# Shaping a nanobody against a fungal SnoaL-like protein

Our target is a SnoaL-like domain-containing protein from the Sordariomycetes fungi, and the sequence may cover just one domain. The site spans helices, strands and loops, mixing hydrophobic side chains with polar and charged ones.

Here is the target: MDGSYSVQCPQDQSVHPDIVSFLQSFYSVSDTPGETEKYVDMFTEDATFVLASKKAAGHSEITTLRQGMWEAVASRKHQLFQIFPFGKGSDEVMLYGTVALQLKNGGSAEIDWAARAELVRSAAGGNYRFKYYQVYLDTGAAAAYKK

And here is our starting nanobody: QVQLQESGGGLVAAGGSLRLSCAASGNSISGYLMGWYRQAPGKERELVASIFVDGDTIYADSVKGRFTISRDNAKNTVYLAMASLKPEDTAVYYCAAKPEEGRLLFILIGNPFDYWGQGTQVTVSS

Computed backbone of the complex, before any changes:
């Protein structure tokens, strides 16, 4: 009944359920104010995070990028649509969705995004983490922002 | 390549008005996202107002309706008109600039401003 972060997966089970659970957890943490240590720990220590034109490498830079995400934003909520694996059983996936933002100035925005993720886990049955996470979105989309 | 110099700060009684100016040199601001930030003692620097190349603006809730950011590209200058000032508005005010890369990127990742002025003190007495 928790419809938060529901996502459509291929019916042929080509995406591991633990990857789906990891991604759902990631966006839940992403949308929670604070939680910076938990957020950053979802990336490997040598991970690359790219948000549009901005690149962060490693936990220190990802921490800084995460903190900046809340400078103008009062609240945010991702919606996930579909996940596409790079072949059956791959630890590389793409997914897309939206994010709704409420701004501290009283405005709002809704943004379409797509992402590519390369995931790793330390052992069979271990937790997934991002090795690479890149978000594609149109920073010039004027209709996304409402005052 | 852009140098910014703020002016117009000072001491003012509560309820009063001030106009801050930010003179730019070294390059035209016509392609730049411009902003005013402030930092009160013991607090983090916070966004006050931003103005985009197309003239659209964003204001902090705490100043909306009281402050107005404007730009004059011919004079290479950005202004912050401050009315109905409160003691809580006491801070050093900084002008900031970056080449405009899209409004959504600014919203998504916060302050990426490349160029900053030295700051001007605004003190509002009770």
């Amino acid at each position: 009944m928790d419809g938060s972060y529901s996502v459509q997966c291929p019916q042929d089970q080509s995406v591991h359920p633990d990857i789906v659970s990891f991604l759902q957890s990631f966006y839940s943490v992403s949308d929670t104010p604070g939680e910076t240590e938990k957020y950053v720990d979802m990336f490997t220590e040598d991970a690359t995070f790219v948000l549009a034109s901005k690149k962060a490498a490693g936990h220190s830079e990802i921490t800084t990028l995460r903190q900046g995400m809340w400078e103008a934003v009062a609240s945010r909520k991702h919606q996930l649509f579909q996940i596409f694996p790079f072949g059956k059983g791959s630890d590389e996936v793409m997914l897309y969705g939206t994010v709704a933002l409420q701004l501290k100035n009283g405005g709002s925005a809704e943004i379409d995004w797509a992402a590519r993720a390369e995931l790793v886990r330390s052992a069979a049955g271990g937790n997934y983490r991002f090795k690479y996470y890149q978000v594609y979105l149109d920073t010039g989309a004027a209709a996304a922002y409402k005052k | 390549q852009v140098q910014l110099q703020e002016s117009g700060g000072g001491l003012v009684a509560a309820g009063g008005s001030l106009r801050l100016s930010c003179a730019a040199s070294g390059n035209s601001i016509s392609g730049y996202l411009m902003g005013w930030y402030r930092q009160a003692p013991g607090k983090e620097r916070e966004l006050v107002a931003s103005i985009f190349v197309d003239g659209d603006t964003i204001y902090a809730d705490s100043v909306k309706g009281r402050f107005t950011i404007s730009r004059d590209n011919a004079k290479n200058t950005v202004y912050l008109a401050m009315a109905s000032l409160k003691p809580e508005d006491t801070a050093v005010y900084y002008c900031a600039a970056k080449p405009e890369e899209g409004r959504l990127l600014f919203i998504l990742i916060g302050n990426p401003f490349d160029y900053w002025g030295q700051g001007t003190q605004v003190t509002v007495s009770s």

Every structure and binding outcome we discuss is computed, not measured. Numbering runs sequentially along each chain, without an antibody scheme.

At the start, the binder's CDR3 lays hydrophobic side chains across the site, while its CDR2 reaches target N105, Y145 and K147. Each variant is built from, and compared with, the best design so far, which we call the parent sequence. Mutations always refer to the binder.

## 1. G110F

We begin with G110F, which is disfavored by the calculation. In the parent sequence, this CDR3 glycine forms a backbone hydrogen bond with target G68. With phenylalanine, the binder cannot be placed reliably. Perhaps the loop needs glycine's flexibility, or has little room so close to the helix.

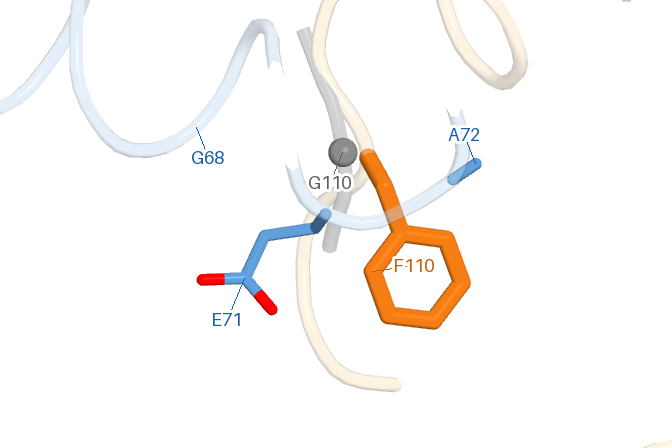
G110F beside target G68, E71 and A72, with the old side chain gray, the new one orange and target residues blue. Only one of the repeated predictions is pictured each time, with dashes for its possible hydrogen bonds; the discussion ignores those that don't recur across predictions.

## 2. E101P+I107V+G110L+N111M

The calculation also disfavors E101P+I107V+G110L+N111M. Binder E101, G110 and N111 start with backbone hydrogen bonds to target T139, G68 and E71, respectively, while binder I107 rests against target L103 and Y145. No dependable complex emerges afterward. Bulk at 110 is again a suspect, but we cannot separate the four mutations.

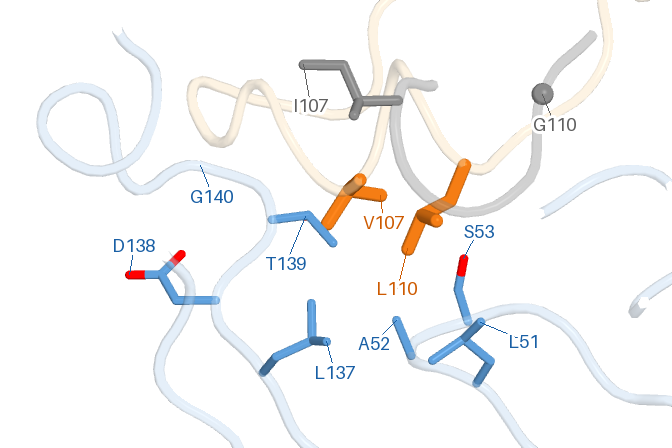
I107V and G110L laid onto the parent's pose, with target L51 to S53 and L137 to G140.

## 3. I107V

I107V alone leaves the calculation essentially indifferent. The shorter CDR3 side chain still meets target L103 but no longer reaches Y145, and binder L104 loses touch with target A144. Those lost contacts appear dispensable. We keep the parent sequence.

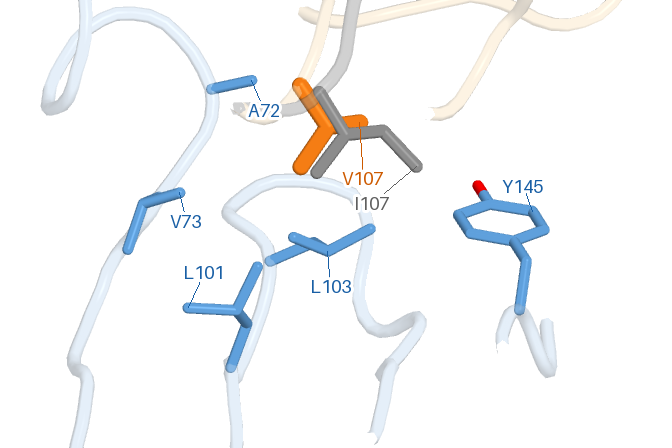
I107V among target A72, V73, L101, L103 and Y145.

## 4. L108V

Next door, L108V is favored by the calculation and enters the parent sequence. Leucine touches target I111 and L137, whereas valine sits against L51 and L137. In CDR2, binder D56 gains a hydrogen bond to target Y145, and binder T57 a backbone hydrogen bond to target N105.

Meanwhile, binder L104 leaves target I111, and binder G110 loses its bond to target G68. The smaller, branched side chain seems to let the wider interface settle differently.

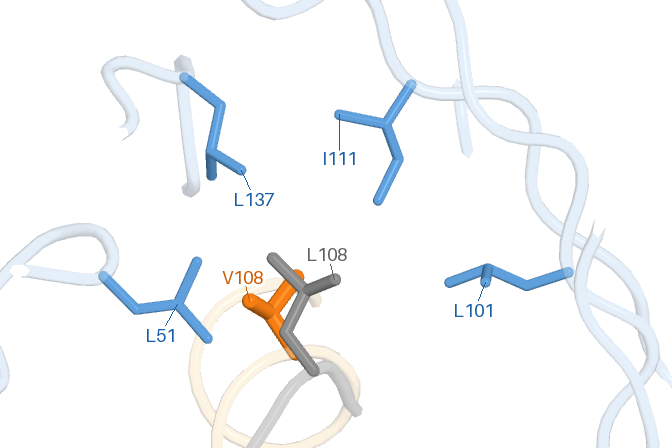
L108V with target L51, L101, I111 and L137.

## 5. D56S

Turning to CDR2, we find D56S disfavored. Aspartate forms a salt bridge with target K147 and a hydrogen bond with Y145, while the serine variant has no trustworthy placement. A plausible reading is that removing this negative charge is costly when nothing else in the loop changes.

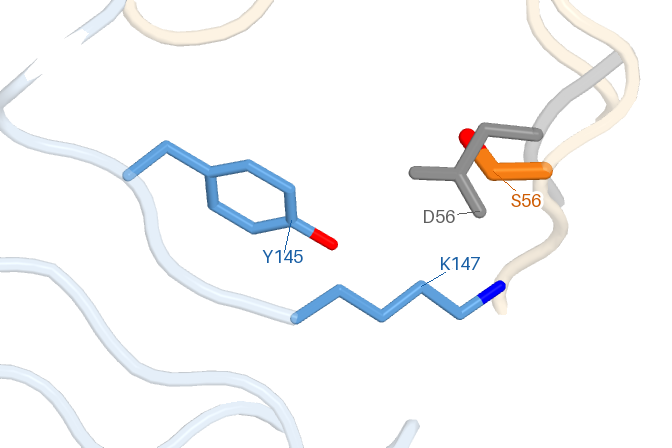
D56S beside target Y145 and K147.

## 6. I109V

I109V is neither favored nor disfavored, so the parent sequence stands. Both side chains lie against target L51 and K54, and binder D56 picks up a hydrogen bond to target N105. Valine apparently supplies enough hydrophobic surface for this part of CDR3.

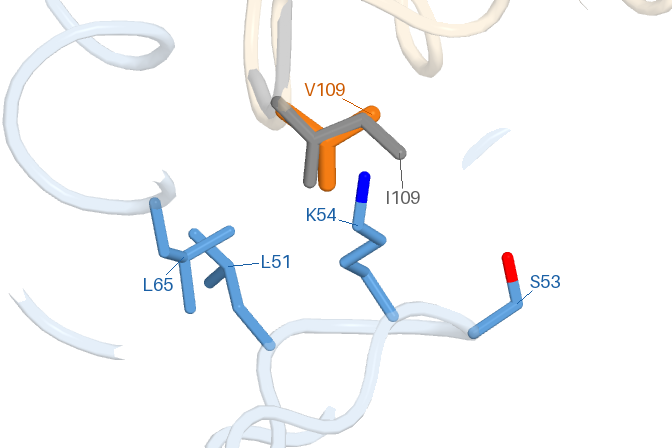
I109V near target L51, S53, K54 and L65.

## 7. D54E

The calculation disfavors D54E. This CDR2 mutation keeps the negative charge and lengthens the side chain by one carbon. The aspartate has no persistent target partner, and the variant's position is uncertain, so the contacts do not explain the result.

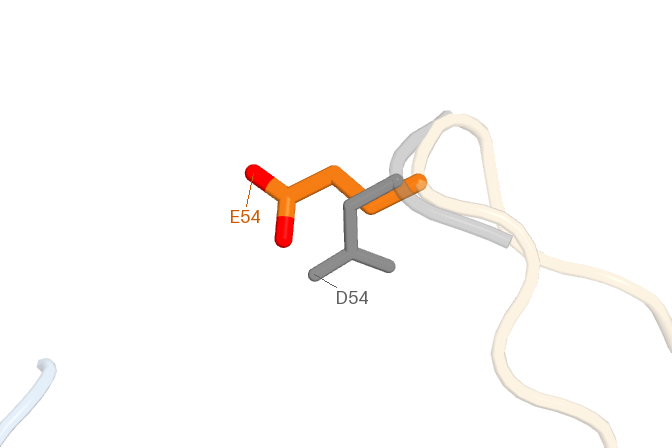
D54E, with no target residue close enough to be drawn.

## 8. Y59E+R103V+L104D+N111Y

Y59E+R103V+L104D+N111Y is strongly disfavored. Beforehand, binder Y59 grazes target K104, binder R103 leans on target Y145, and binder L104 covers target T139 and A141. Binder N111 has its backbone bond to target E71. The variant yields no reliable arrangement. Putting a charge where leucine packs could carry a desolvation cost, though any of these mutations may contribute.

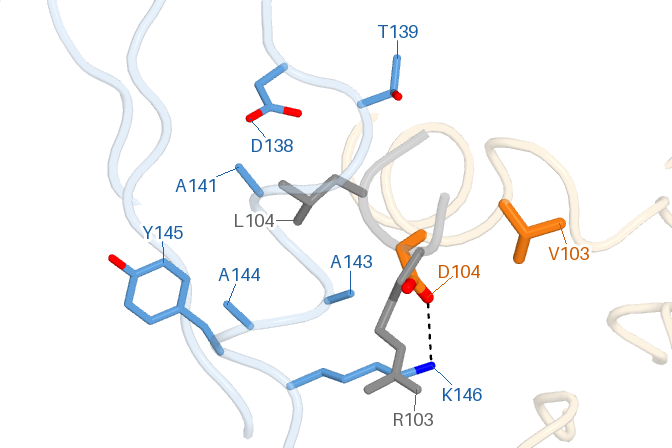
L104D and R103V near target residues including T139, A141 and Y145.

## 9. D56N+I58V+L105V+N111M

D56N+I58V+L105V+N111M is likewise disfavored by a wide margin. It neutralizes the partner of target K147, shortens binder I58 against target A72 and N105, trims binder L105 against target T139, and replaces the residue bonded to target E71. We cannot trust any new contacts, but disturbing both loops together may be the problem.

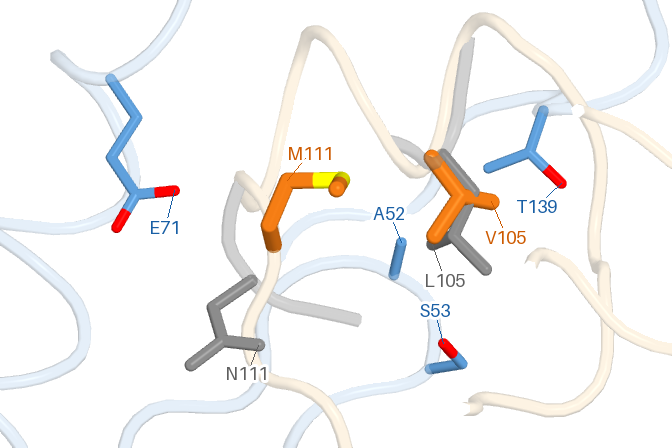
L105V and N111M with target A52, S53, E71 and T139.

## 10. D56G+T57N+L104F+I109Y

With D56G+T57N+L104F+I109Y, we get a disfavored variant. In the parent sequence, the CDR2 pair bonds to target N105, Y145 and K147. Binder L104 meets target T139 and A141, and binder I109 meets target L51 and K54. The new complex is unresolved. Aromatic rings may crowd places that suit aliphatic chains, and glycine may loosen CDR2.

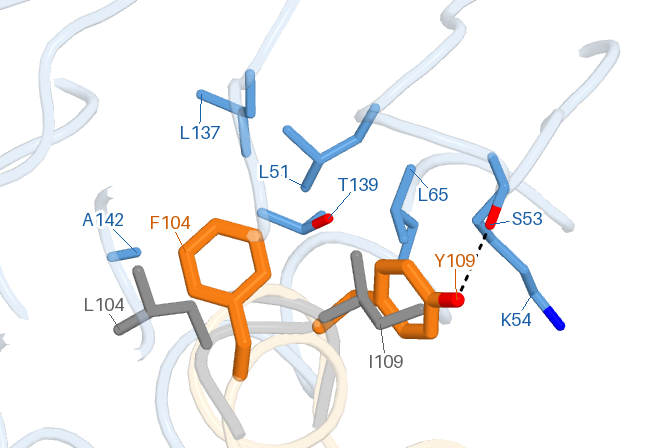
L104F and I109Y with target residues including L51, K54, L65 and T139.

## 11. I58A+Y59F+L104V+N111R

The calculation heavily disfavors I58A+Y59F+L104V+N111R. Binder I58 and L104 both shrink, the first facing target A72 and N105, the second target T139 and A141. The other mutations alter residues beside target K104 and E71. Lost hydrophobic packing is a reasonable guess, but we have no convincing model of the variant complex to check it against.

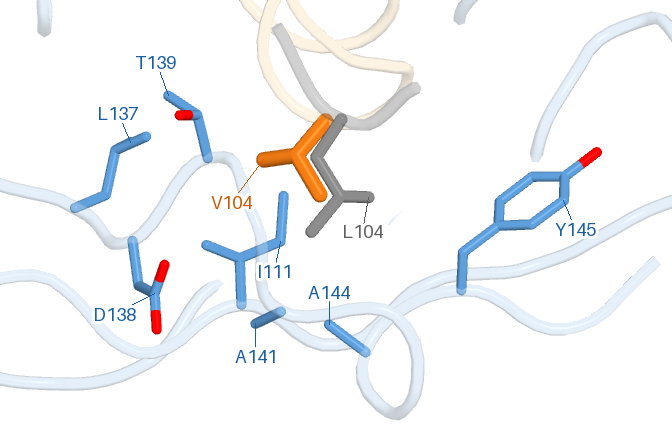
L104V amid target residues including I111, T139, A141 and Y145.

## 12. D54E+D56S+T57E+I109V

D54E+D56S+T57E+I109V is strongly favored by the calculation and becomes the parent sequence. Binder position 54, previously without a steady partner, now hydrogen bonds to target Y145. Binder S56 gives up aspartate's bond to that tyrosine and its salt bridge, instead hydrogen bonding to target N105 and nestling against N105 and K147.

Binder E57 only brushes target K104 and N105, losing threonine's backbone bonds, while binder V109 adds target L65 to L51 and K54. Elsewhere, binder F52 gains contact with target Y145, and binder I58 with target K104.

Notice that D54E and D56S are each disfavored alone, and I109V is neutral. Perhaps glutamate takes over the tyrosine while serine fits a new role. We cannot assign the credit, but the single mutations clearly fail to predict the combination.

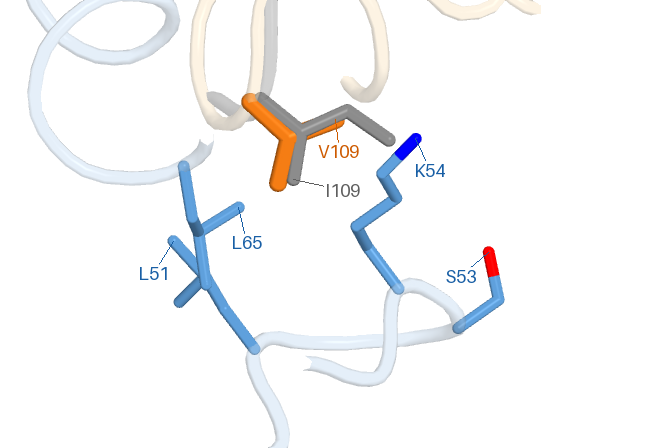
I109V against target L51, S53, K54 and L65.

## 13. E54Y+S56G+E57Y+N111S

E54Y+S56G+E57Y+N111S comes out strongly disfavored. It replaces the side chains bonding to target Y145 and N105, puts a ring at the lightly engaged position 57, and changes the partner of target E71. No clear binding geometry remains. Dismantling CDR2's polar network may be responsible, although N111S could also matter.

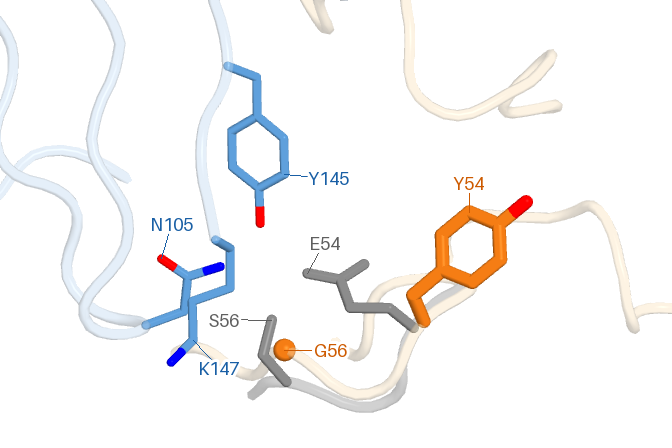
S56G and E54Y laid onto the parent's pose, beside target N105, Y145 and K147.

## 14. F52L+E57T+K98A+R103L

The calculation favors F52L+E57T+K98A+R103L, and we carry all four forward. Leucine at binder position 103 keeps arginine's contact with target Y145, while binder L52 only skims that ring and binder I107 leaves it. The restored binder T57 stays peripheral, and position 98 has no lasting contact before or after.

New backbone hydrogen bonds join binder V109 to target M69 and binder N111 to target K54. Shedding two positive side chains may suit this lysine-bearing site, but no variant isolates that effect.

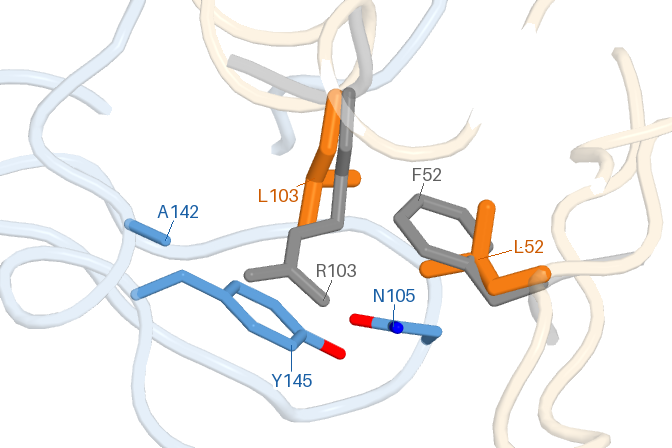
F52L and R103L near target N105, A142 and Y145.

## 15. V109P

V109P is sharply disfavored. Valine rests on target L51 and K54 and shares a backbone hydrogen bond with target M69, whereas the proline variant finds no credible fit. Proline lacks an amide hydrogen and restricts the backbone, so it may break that bond or distort CDR3.

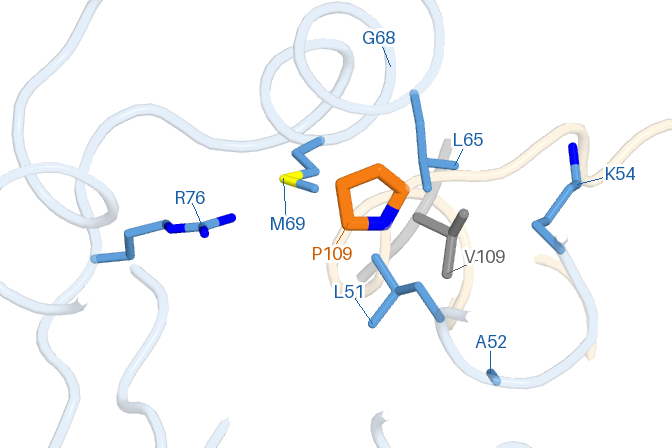
V109P laid onto the parent's pose, with target residues including L51, K54, L65 and M69.

## What this target wants

The best design is variant 14, which the calculation strongly favors over the start: QVQLQESGGGLVAAGGSLRLSCAASGNSISGYLMGWYRQAPGKERELVASILVEGSTIYADSVKGRFTISRDNAKNTVYLAMASLKPEDTAVYYCAAAPEEGLLLFIVVGNPFDYWGQGTQVTVSS

It carries F52L+D54E+D56S+K98A+R103L+L108V+I109V, and its interface is predicted with confidence.

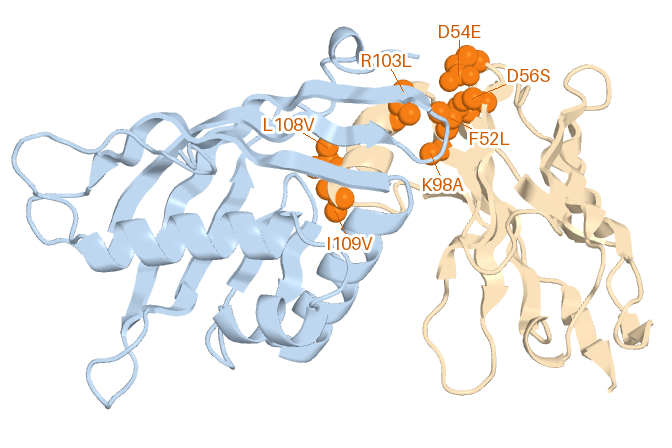
The final complex, with the target pale blue, the binder pale orange and side chains that differ from the start as orange spheres.

The predictions favor a hydrophobic, mostly aliphatic CDR3. Binder L103, L104 and L105 cover target Y145, A141 and T139, while binder F106 and I107 meet target A72 and L103. Valine is preferred to leucine at binder 108, which ends up against target I111, and suffices at 109, against target L51 and K54. Backbone hydrogen bonds from binder V109 and N111 secure this stretch, and framework Y37 and L47 engage target E71.

In CDR2, the predictions favor a polar set that arrives together, with glutamate at 54 reaching target Y145 and a small serine at 56 bonding to target N105. Alongside them, binder I58 supplies hydrophobic contact with target A72, K104 and N105.

They argue against bulk at binder 110 and proline at 109. Replacing binder L104 or N111 also looks risky, though we see those mutations only in combinations. Finally, judge neighboring mutations together, because those disfavored separately can belong to a strongly favored variant.